The surface this binder covers on its target, a NUMOD4 domain-containing protein from an unclassified Staphylococcus, runs from the start of the chain, across a short helix, to a late stretch of helix and strand. It mixes greasy side chains with charges and exposed backbone.

The target sequence is MSYEEIWKDIEGYEGIYQVSNKGKVKSLKRIILKSDGKKQLIHERVLQPQDSGHGYYRVNLYKDKKEKSISVHSLVLETFTNKRVKGRVINHIDGDKSNNKLINLEWCTPKENTRHGYENGLMKKGEKHSQAKLKDVQILDIRRIYSEGESSQRYLARKFNVTQATIWRIVNNKSRYDSEVNV

We start from this 94-residue helical minibinder: SKPFSLEELFAIYMNSYNEDKVEKRLGVKVEEIELALAKNEPEEIKKAKKEIEEAVEAAKRRGFRRFARMALRAGLADEEEIKKLEEKVKDFLN

Predicted starting complex, target first:
């Protein structure tokens, strides 16, 4: 087999950034139009990932005057597999979080994983259903119905047209909806 | 962009796996063969070559199992698709 490094476009950044099977991210050579109307040549450049302060390495990607910070391990595994597996975390098999080679990454369930780095997978599931859509009486109904044990949080989310995360917060007395109940 | 087929992803995966896991082991065994050649020790040369062959085969099978686990967990393949892949790449693994 060839030992060639393989590069693939990052979804949403085609022509702008690529990620490799060796855990590298590069900005592609391209021409852009500056605000003064002149063209600028952007040279190809391998990015230097930064430690987020939690041991995971991230890069900043720029598109349409917006910046997005993304974990290298997510870019590698999601780009090469073309999968985004919700409810799971990505584990570094050798324990070295700077080693983002494809062969060192795997999806894990919460049961299979350490607590490191995890809240990200659960927090990424949020839809922008505002808690402000619910009236106080609906909040009390949700708590009552769930306490009776007959309805799932998923069912309540559909019934009240909010996310499951919103229902979880309501039934666990978190966020701005807990004014009616002692914590 | 176009998704890799299961076979294409396996090839990409094993390319990185072979670089990290197999070539280091081969380098050590090549040094042992060179030392045995310098000492004119034909039985040590034969032993080192056999150990290389066994180490390479074992490393390829570990890499396949590791890839298969990753693919199953990600929903890239089911067990039947993994069996078909294994058959298609059996000459590489052996």
């Amino acid at each position: 087999m060839s030992y060639e490094e393989i590069w693939k476009d990052i979804e949403g950044y085609e022509g702008i950034y690529q990620v490799s099977n060796k855990g590298k991210v590069k900005s592609l050579k391209r021409i852009i139009l500056k605000s003064d109307g002149k063209k600028q040549l952007i040279h190809e450049r391998v990015l230097q990932p930064q430690d987020s302060g939690h041991g995971y390495y991230r890069v900043n990607l720029y598109k349409d005057k917006k910046e997005k910070s993304i974990s290298v391990h997510s870019l590698v595994l999601e780009t090469f597999t073309n999968k985004r597996v919700k409810g799971r975390v990505i584990n570094h098999i050798d324990g070295d979080k700077s080693n983002n080679k494809l062969i060192n990454l795997e999806w894990c369930t919460p049961k299979e994983n350490t607590r490191h780095g995890y809240e990200n997978g659960l927090m990424k599931k949020g839809e922008k259903h505002s808690q402000a859509k619910l009236k106080d009486v609906q909040i009390l109904d949700i708590r009552r119905i769930y306490s009776e044990g007959e309805s799932s949080q998923r069912y309540l989310a559909r019934k009240f047209n909010v996310t499951q995360a919103t229902i979880w917060r309501i039934v666990n007395n978190k966020s701005r909806y807990d004014s009616e109940v002692n914590v | 962009s176009k998704p890799f087929s299961l076979e294409e992803l396996f090839a990409i995966y094993m390319n990185s796996y072979n670089e990290d896991k197999v070539e280091k082991r081969l380098g050590v065994k090549v040094e042992e063969i060179e030392l045995a050649l310098a000492k004119n020790e034909p039985e040590e040369i034969k032993k080192a070559k056999k150990e290389i062959e066994e180490a390479v085969e074992a490393a390829k099978r570990r890499g396949f199992r590791r890839f298969a686990r990753m693919a199953l967990r990600a929903g890239l393949a089911d067990e039947e698709e993994i069996k078909k892949l294994e058959e298609k790449v059996k000459d590489f693994l052996n």

All structures and binding effects here are computed, not measured, and may be mistaken. We compare each candidate with the parent sequence, the best design up to that point. Substitutions are always in the binder, and their contact partners are in the target.

We begin with F4Y+L9F+R66I. Loop residue F4 rests against target K8 and F80, L9 in the first helix meets F80 and T81, and R66 in the third touches I93 and hydrogen-bonds to the I103 backbone. This variant is predicted to be a far weaker binder than the parent sequence. No reliable complex emerges. Crowding near target F80 or the lost hydrogen bond could be responsible, but we cannot separate them.

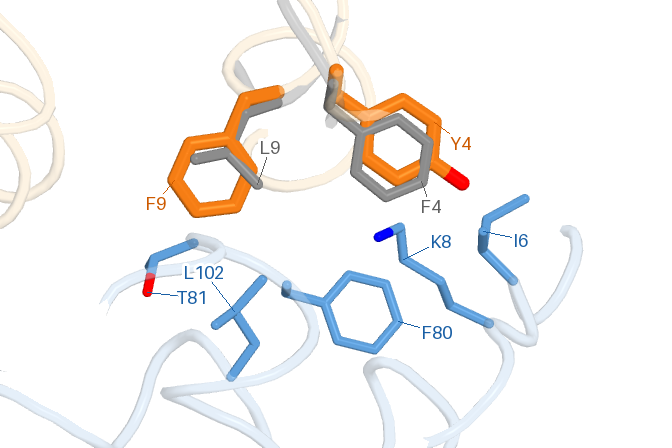
L9F and F4Y are overlaid on the parent's pose near target K8, F80 and T81, with old side chains gray, new ones orange and target residues blue. Only one of the repeated predictions is pictured each time, with dashes for its possible hydrogen bonds; the text follows the consensus of the predictions, so the two can differ.

Now consider S16Q. In the first helix, S16 hydrogen-bonds to target N21. The substitution likely favors complex formation, and by a wide margin. Glutamine hydrogen-bonds to the backbone of target N21, L102 and I103 and lies against N21, K101 and I103. Elsewhere, binder M70 gains contact with target L77, and binder R73 with target W107. The longer amide probably reaches backbone groups that serine cannot. This becomes the parent sequence.

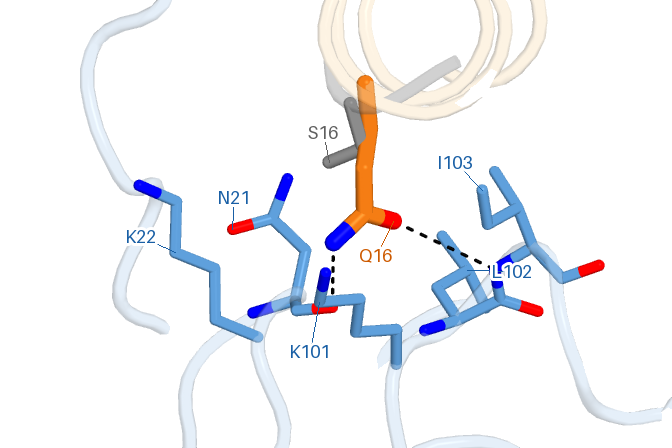
S16Q is shown among target N21, K101, L102 and I103.

Next comes K2F+E23L+R73Q. The backbone of K2 hydrogen-bonds to target K8, and E23 touches and hydrogen-bonds to Y3. R73 forms salt bridges with target E106 and E112, and leans on W107 while bonding to its backbone. The predicted outcome for target engagement is a large loss, with no trustworthy placement. Removing a positive charge from that acidic patch is a plausible cause, though the other substitutions may contribute.

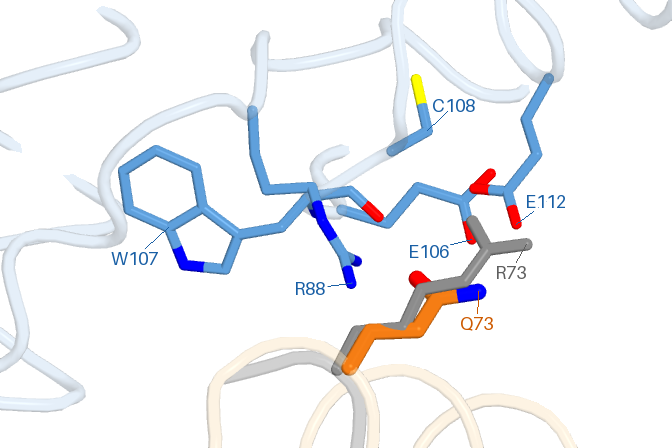
R73Q is overlaid on the parent's pose beside target E106, W107 and E112.

With Q16Y we change the glutamine that links the backbone of target N21, L102 and I103. Per the model, binding moves sharply downward, and the binder finds no convincing position. A rigid aromatic ring presumably neither fits this space nor reproduces the amide's hydrogen bonds.

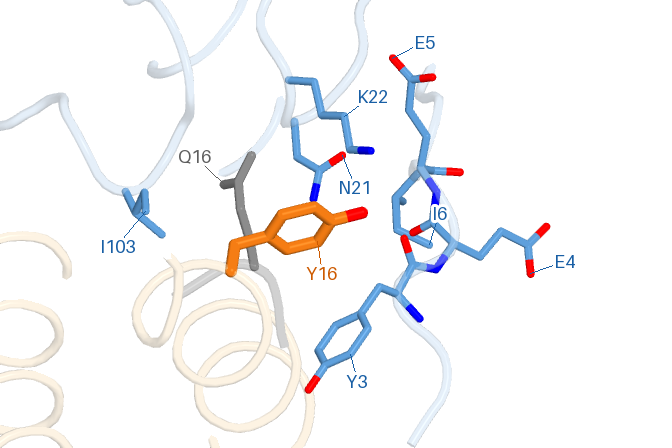
Q16Y is overlaid on the parent's pose near target N21, K22 and I103.

Then we take F4Y alone, at the ring lying against target K8 and F80. Predicted binding comes out far weaker than for the parent sequence, without a dependable pose. Tyrosine adds only a hydroxyl, which may lack room or a hydrogen-bond partner here. It could have been enough to sink the first candidate too.

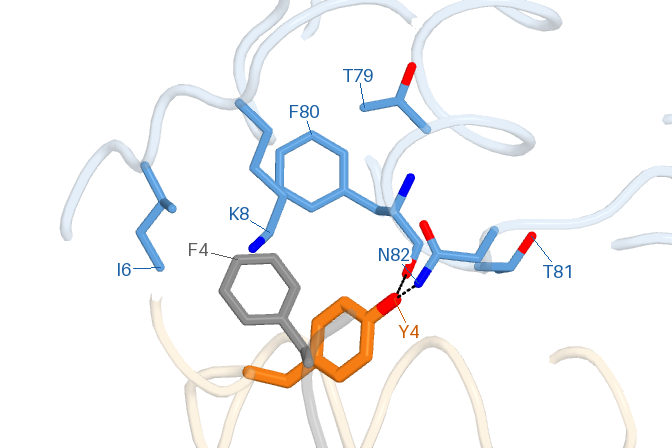
F4Y is shown beside target K8 and F80.

In Q16S+R69K+L76F, we replace the backbone-binding glutamine, the arginine paired with target E106, and a loop leucine touching T81 and K83. This variant is expected to be a much weaker binder than the parent sequence, and its placement is unresolved. Returning to serine probably surrenders the earlier gain, so we learn little about the other two substitutions.

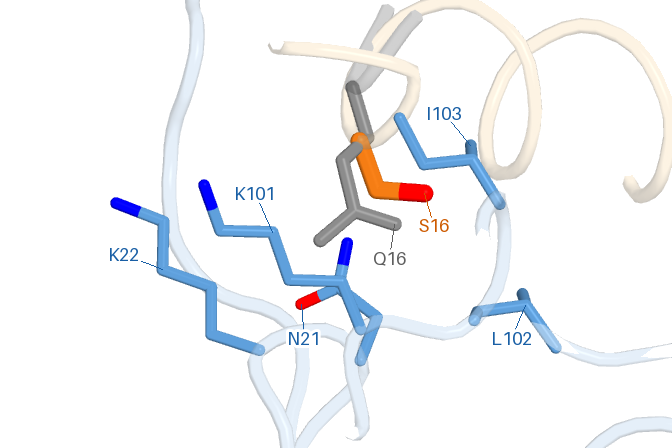
Q16S is overlaid on the parent's pose near target N21, L102 and I103.

G75E changes a glycine that only grazes target K83, in the loop after the third helix. It likely disfavors complex formation strongly, and no credible complex appears. That faint contact does not explain the result. Glycine allows backbone angles that other residues resist, so the turn itself may suffer.

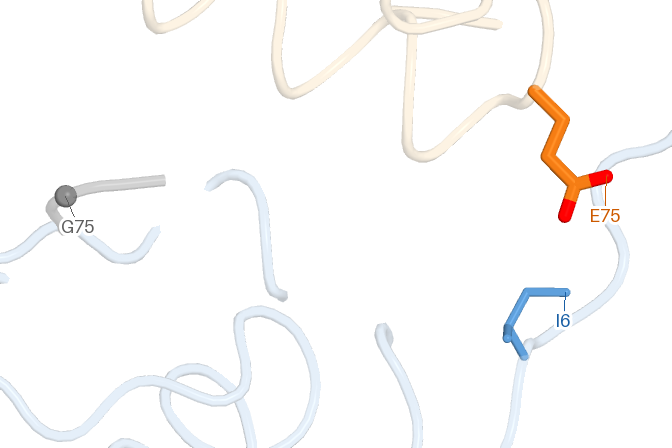
G75E is overlaid on the parent's pose, with target I6 drawn.

Along the first helix we try Y13S+N15L+E19K. Y13 covers target L102 and I103 and hydrogen-bonds to the I103 backbone. N15 and E19 both touch target Y3, and E19 pairs with K22. For target engagement, the computed outcome is a heavy loss, with no settled pose. Losing the aromatic cover could hurt, as could bringing a positive charge toward target K22, but neither is isolated.

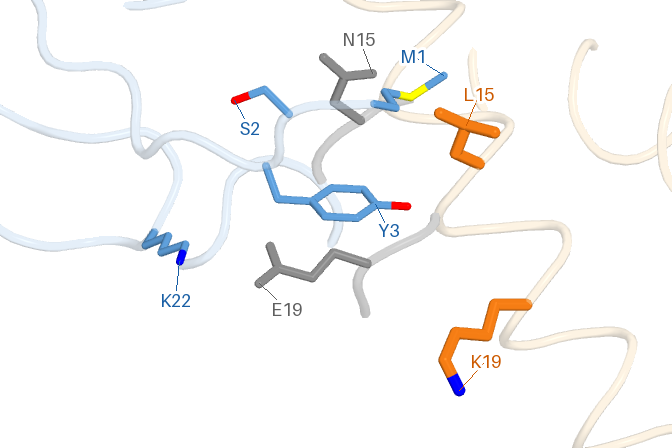
E19K and N15L are overlaid on the parent's pose near target Y3 and K22.

D20N alters an aspartate that forms a salt bridge with target K101 and touches I103. Per the model, binding moves neither up nor down to any real extent. The pose shifts, and asparagine hydrogen-bonds to K101 while contacting both residues. A neutral polar partner apparently serves about as well as a charged one. We keep the parent sequence.

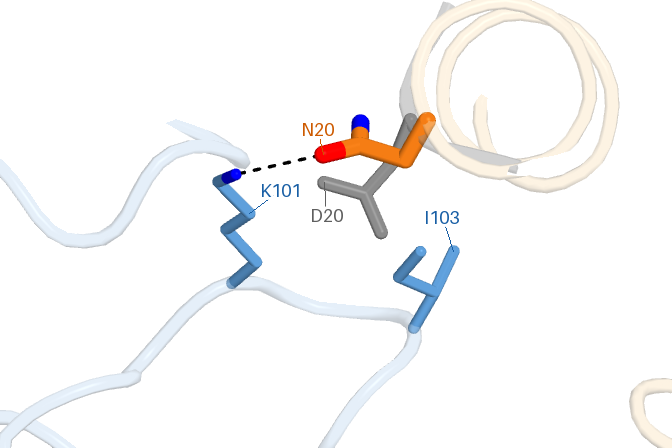
D20N is shown beside target K101 and I103, with the old binder laid onto the new pose.

Our next candidate is K24M+R66K+A74K. K24 sits near the like charge of target K101, R66 contacts I93 and the I103 backbone, and A74 brushes K83, V85 and W107. Modelled binding comes out much weaker than for the parent sequence, and docking is uncertain. Any relief of repulsion at position 24 may be outweighed by losing arginine's reach at 66 or by placing lysine near target K83.

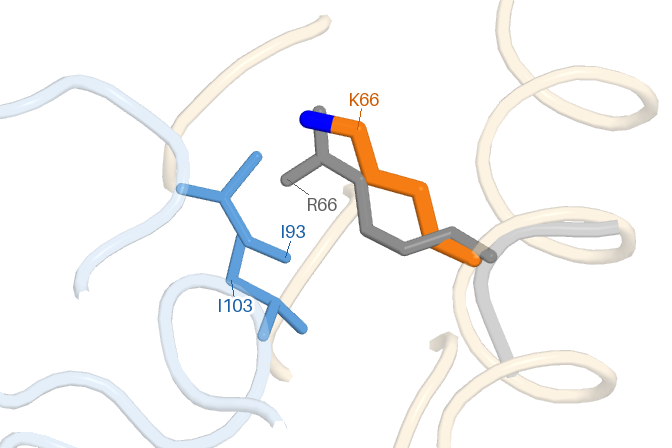
R66K is overlaid on the parent's pose beside target I93 and I103.

We turn to K2G+L9H+I12V. K2 bonds through its backbone to target K8, L9 lies against F80 and T81, and I12 meets I6, N21 and F80. The variant is predicted to be a far weaker binder than the parent sequence, with no secure arrangement. A polar histidine and a shorter valine may fill the greasy patch around target F80 poorly, and glycine may loosen the binder's tip. Their shares are unknown.

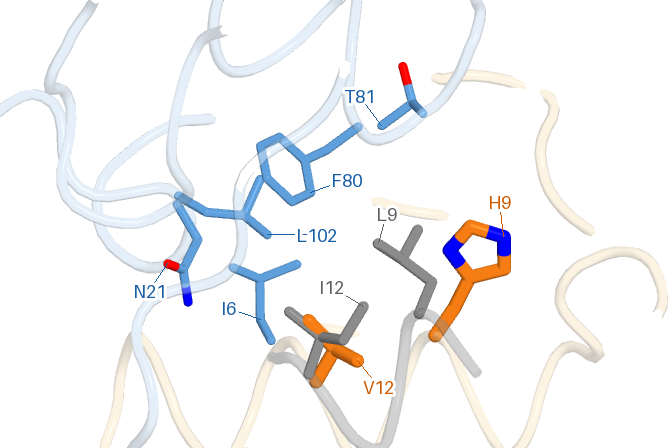
I12V and L9H are overlaid on the parent's pose near target I6, N21, F80 and T81.

Now take E19N+L37G+E44K. E19 touches target Y3 and pairs with K22, while L37 and E44, in the second and third helices, make no lasting target contact. Together they likely favor complex formation, by a clear margin. The pose shifts, with N19 touching target M1 and hydrogen-bonding to the S2 backbone, and binder V30 reaching target Y3. Binder Q16 gives up its K101 contact and its bonds to the L102 and I103 backbone. A better fit at the start of the target chain may compensate, but no single substitution earns the credit. All three enter the parent sequence.

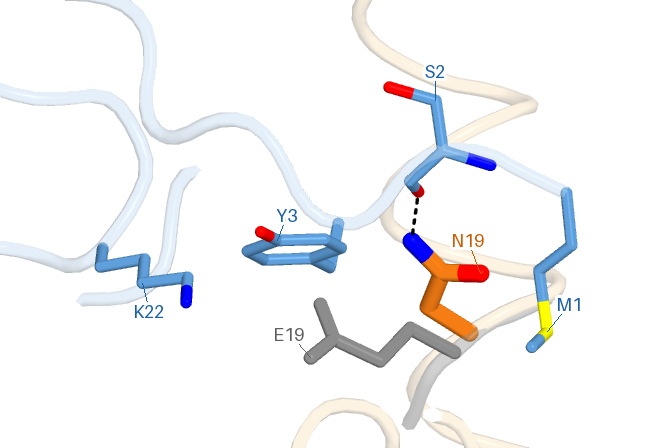
E19N is shown beside target M1, S2, Y3 and K22.

N19E+E41K+V56T replaces that asparagine at target M1 and S2, along with a loop residue and a third-helix residue that lack steady contacts. The predicted outcome for target engagement is essentially no change. In a shifted pose, E19 regains target Y3 and K22, and T56 skims Y3. Binder N15 also meets Y3, and binder Q16 recovers its bond to the I103 backbone. Position 19 seems to have two workable arrangements, which cautions against crediting asparagine alone for the previous gain. The parent sequence stays.

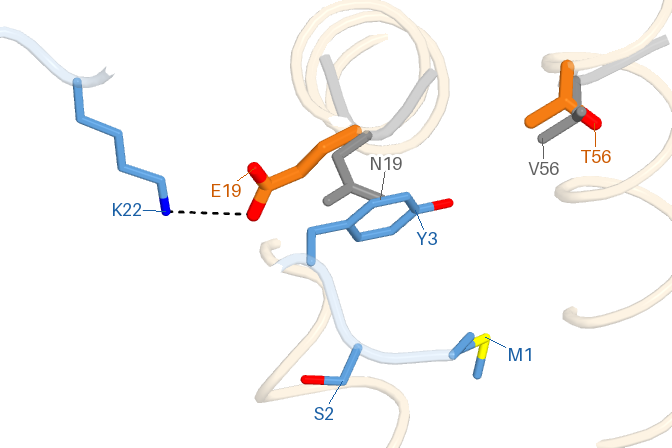
N19E and V56T are shown near target M1, S2, Y3 and K22.

K90S changes a lysine in the fourth helix with no persistent target contact. Per the model, binding stays about level. Serine makes no such contact either, which probably explains the tolerance, and we do not carry it forward.

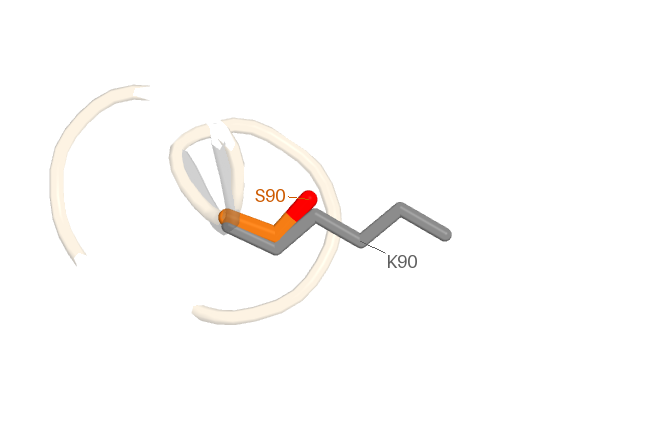
K90S is shown with the old binder laid onto the new pose and no target residue close enough to draw.

S5T changes a serine in the opening loop, also without a regular partner. Predicted binding comes out about equal to the parent sequence, which we retain. Threonine likewise stays clear of the target, so its extra methyl seems to matter little, even next door to binder F4.

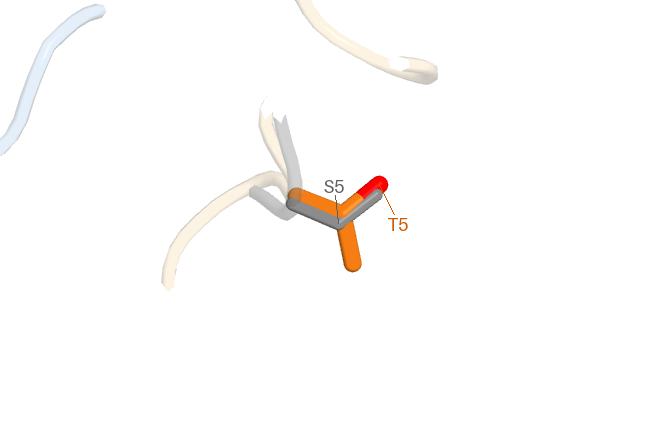
S5T is shown with no target residue close enough to draw.

Consider D20E+E31H+A74L. D20 pairs with target K101 and touches I103, E31 in the second helix touches Y3 and pairs with K22, and A74 rests on W107. This variant is predicted to be a plainly weaker binder than the parent sequence. The pose shifts. E20 keeps the salt bridge, L74 reaches target T81, K83 and W107, and binder Q16 gains a hydrogen bond to target N21. But H31 disengages, binder N15 and N19 lose the target S2 backbone, and binder V30 loses Y3. The loosened hold on the start of the target chain may outweigh the gains, though we cannot assign it to one substitution.

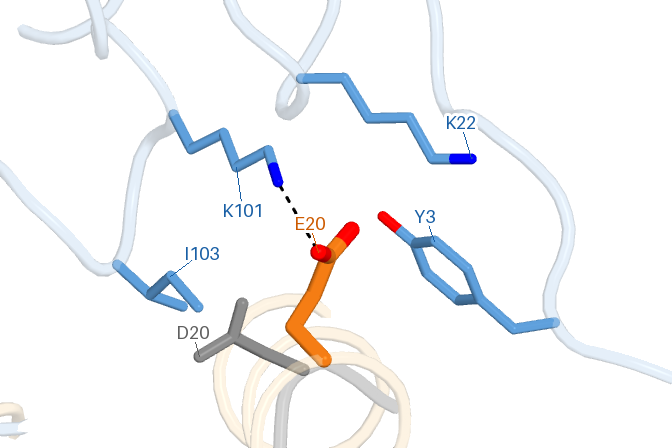
D20E is shown with target Y3, K22, K101 and I103.

The best design overall carries S16Q+E19N+L37G+E44K. It is predicted to bind far better than the starting design, with a confidently modelled interface.

Its sequence is SKPFSLEELFAIYMNQYNNDKVEKRLGVKVEEIELAGAKNEPEKIKKAKKEIEEAVEAAKRRGFRRFARMALRAGLADEEEIKKLEEKVKDFLN

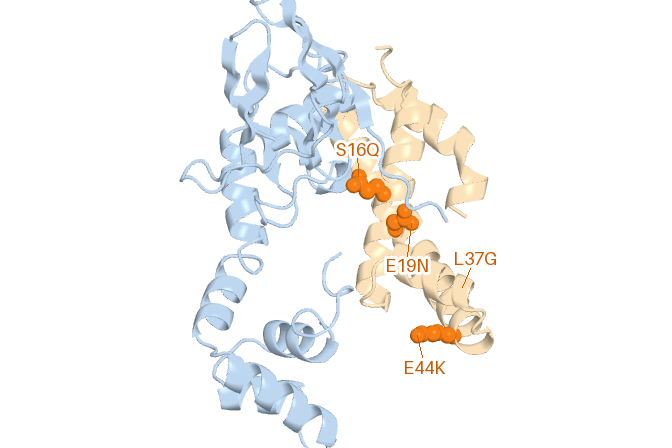
The final complex shows the target in pale blue and the binder in pale orange, with side chains that differ from the start as orange spheres.

So what does this target want? The predictions most clearly favor glutamine at binder position 16, between target N21 and I103, phenylalanine at 4 against target K8 and F80, and glycine in the turn at 75. With less certainty, since they change only in groups, they favor aliphatic side chains at 9 and 12 over the target's I6, F80 and T81 patch, and tyrosine at 13 over L102 and I103. The same caveat covers arginine at 66 toward target I93 and I103, arginines at 69 and 73 facing the E106 and E112 acidic patch, glutamate at 31 toward K22, and a small residue at 74.

Binder position 20 accepts aspartate or asparagine opposite target K101, position 19 appears to accept asparagine or glutamate, and 5 and 90 tolerate the changes tried. The predictions argue against tyrosine at 4 or 16 and glutamate at 75, and suggest caution about bringing positive charge toward the target's lysines.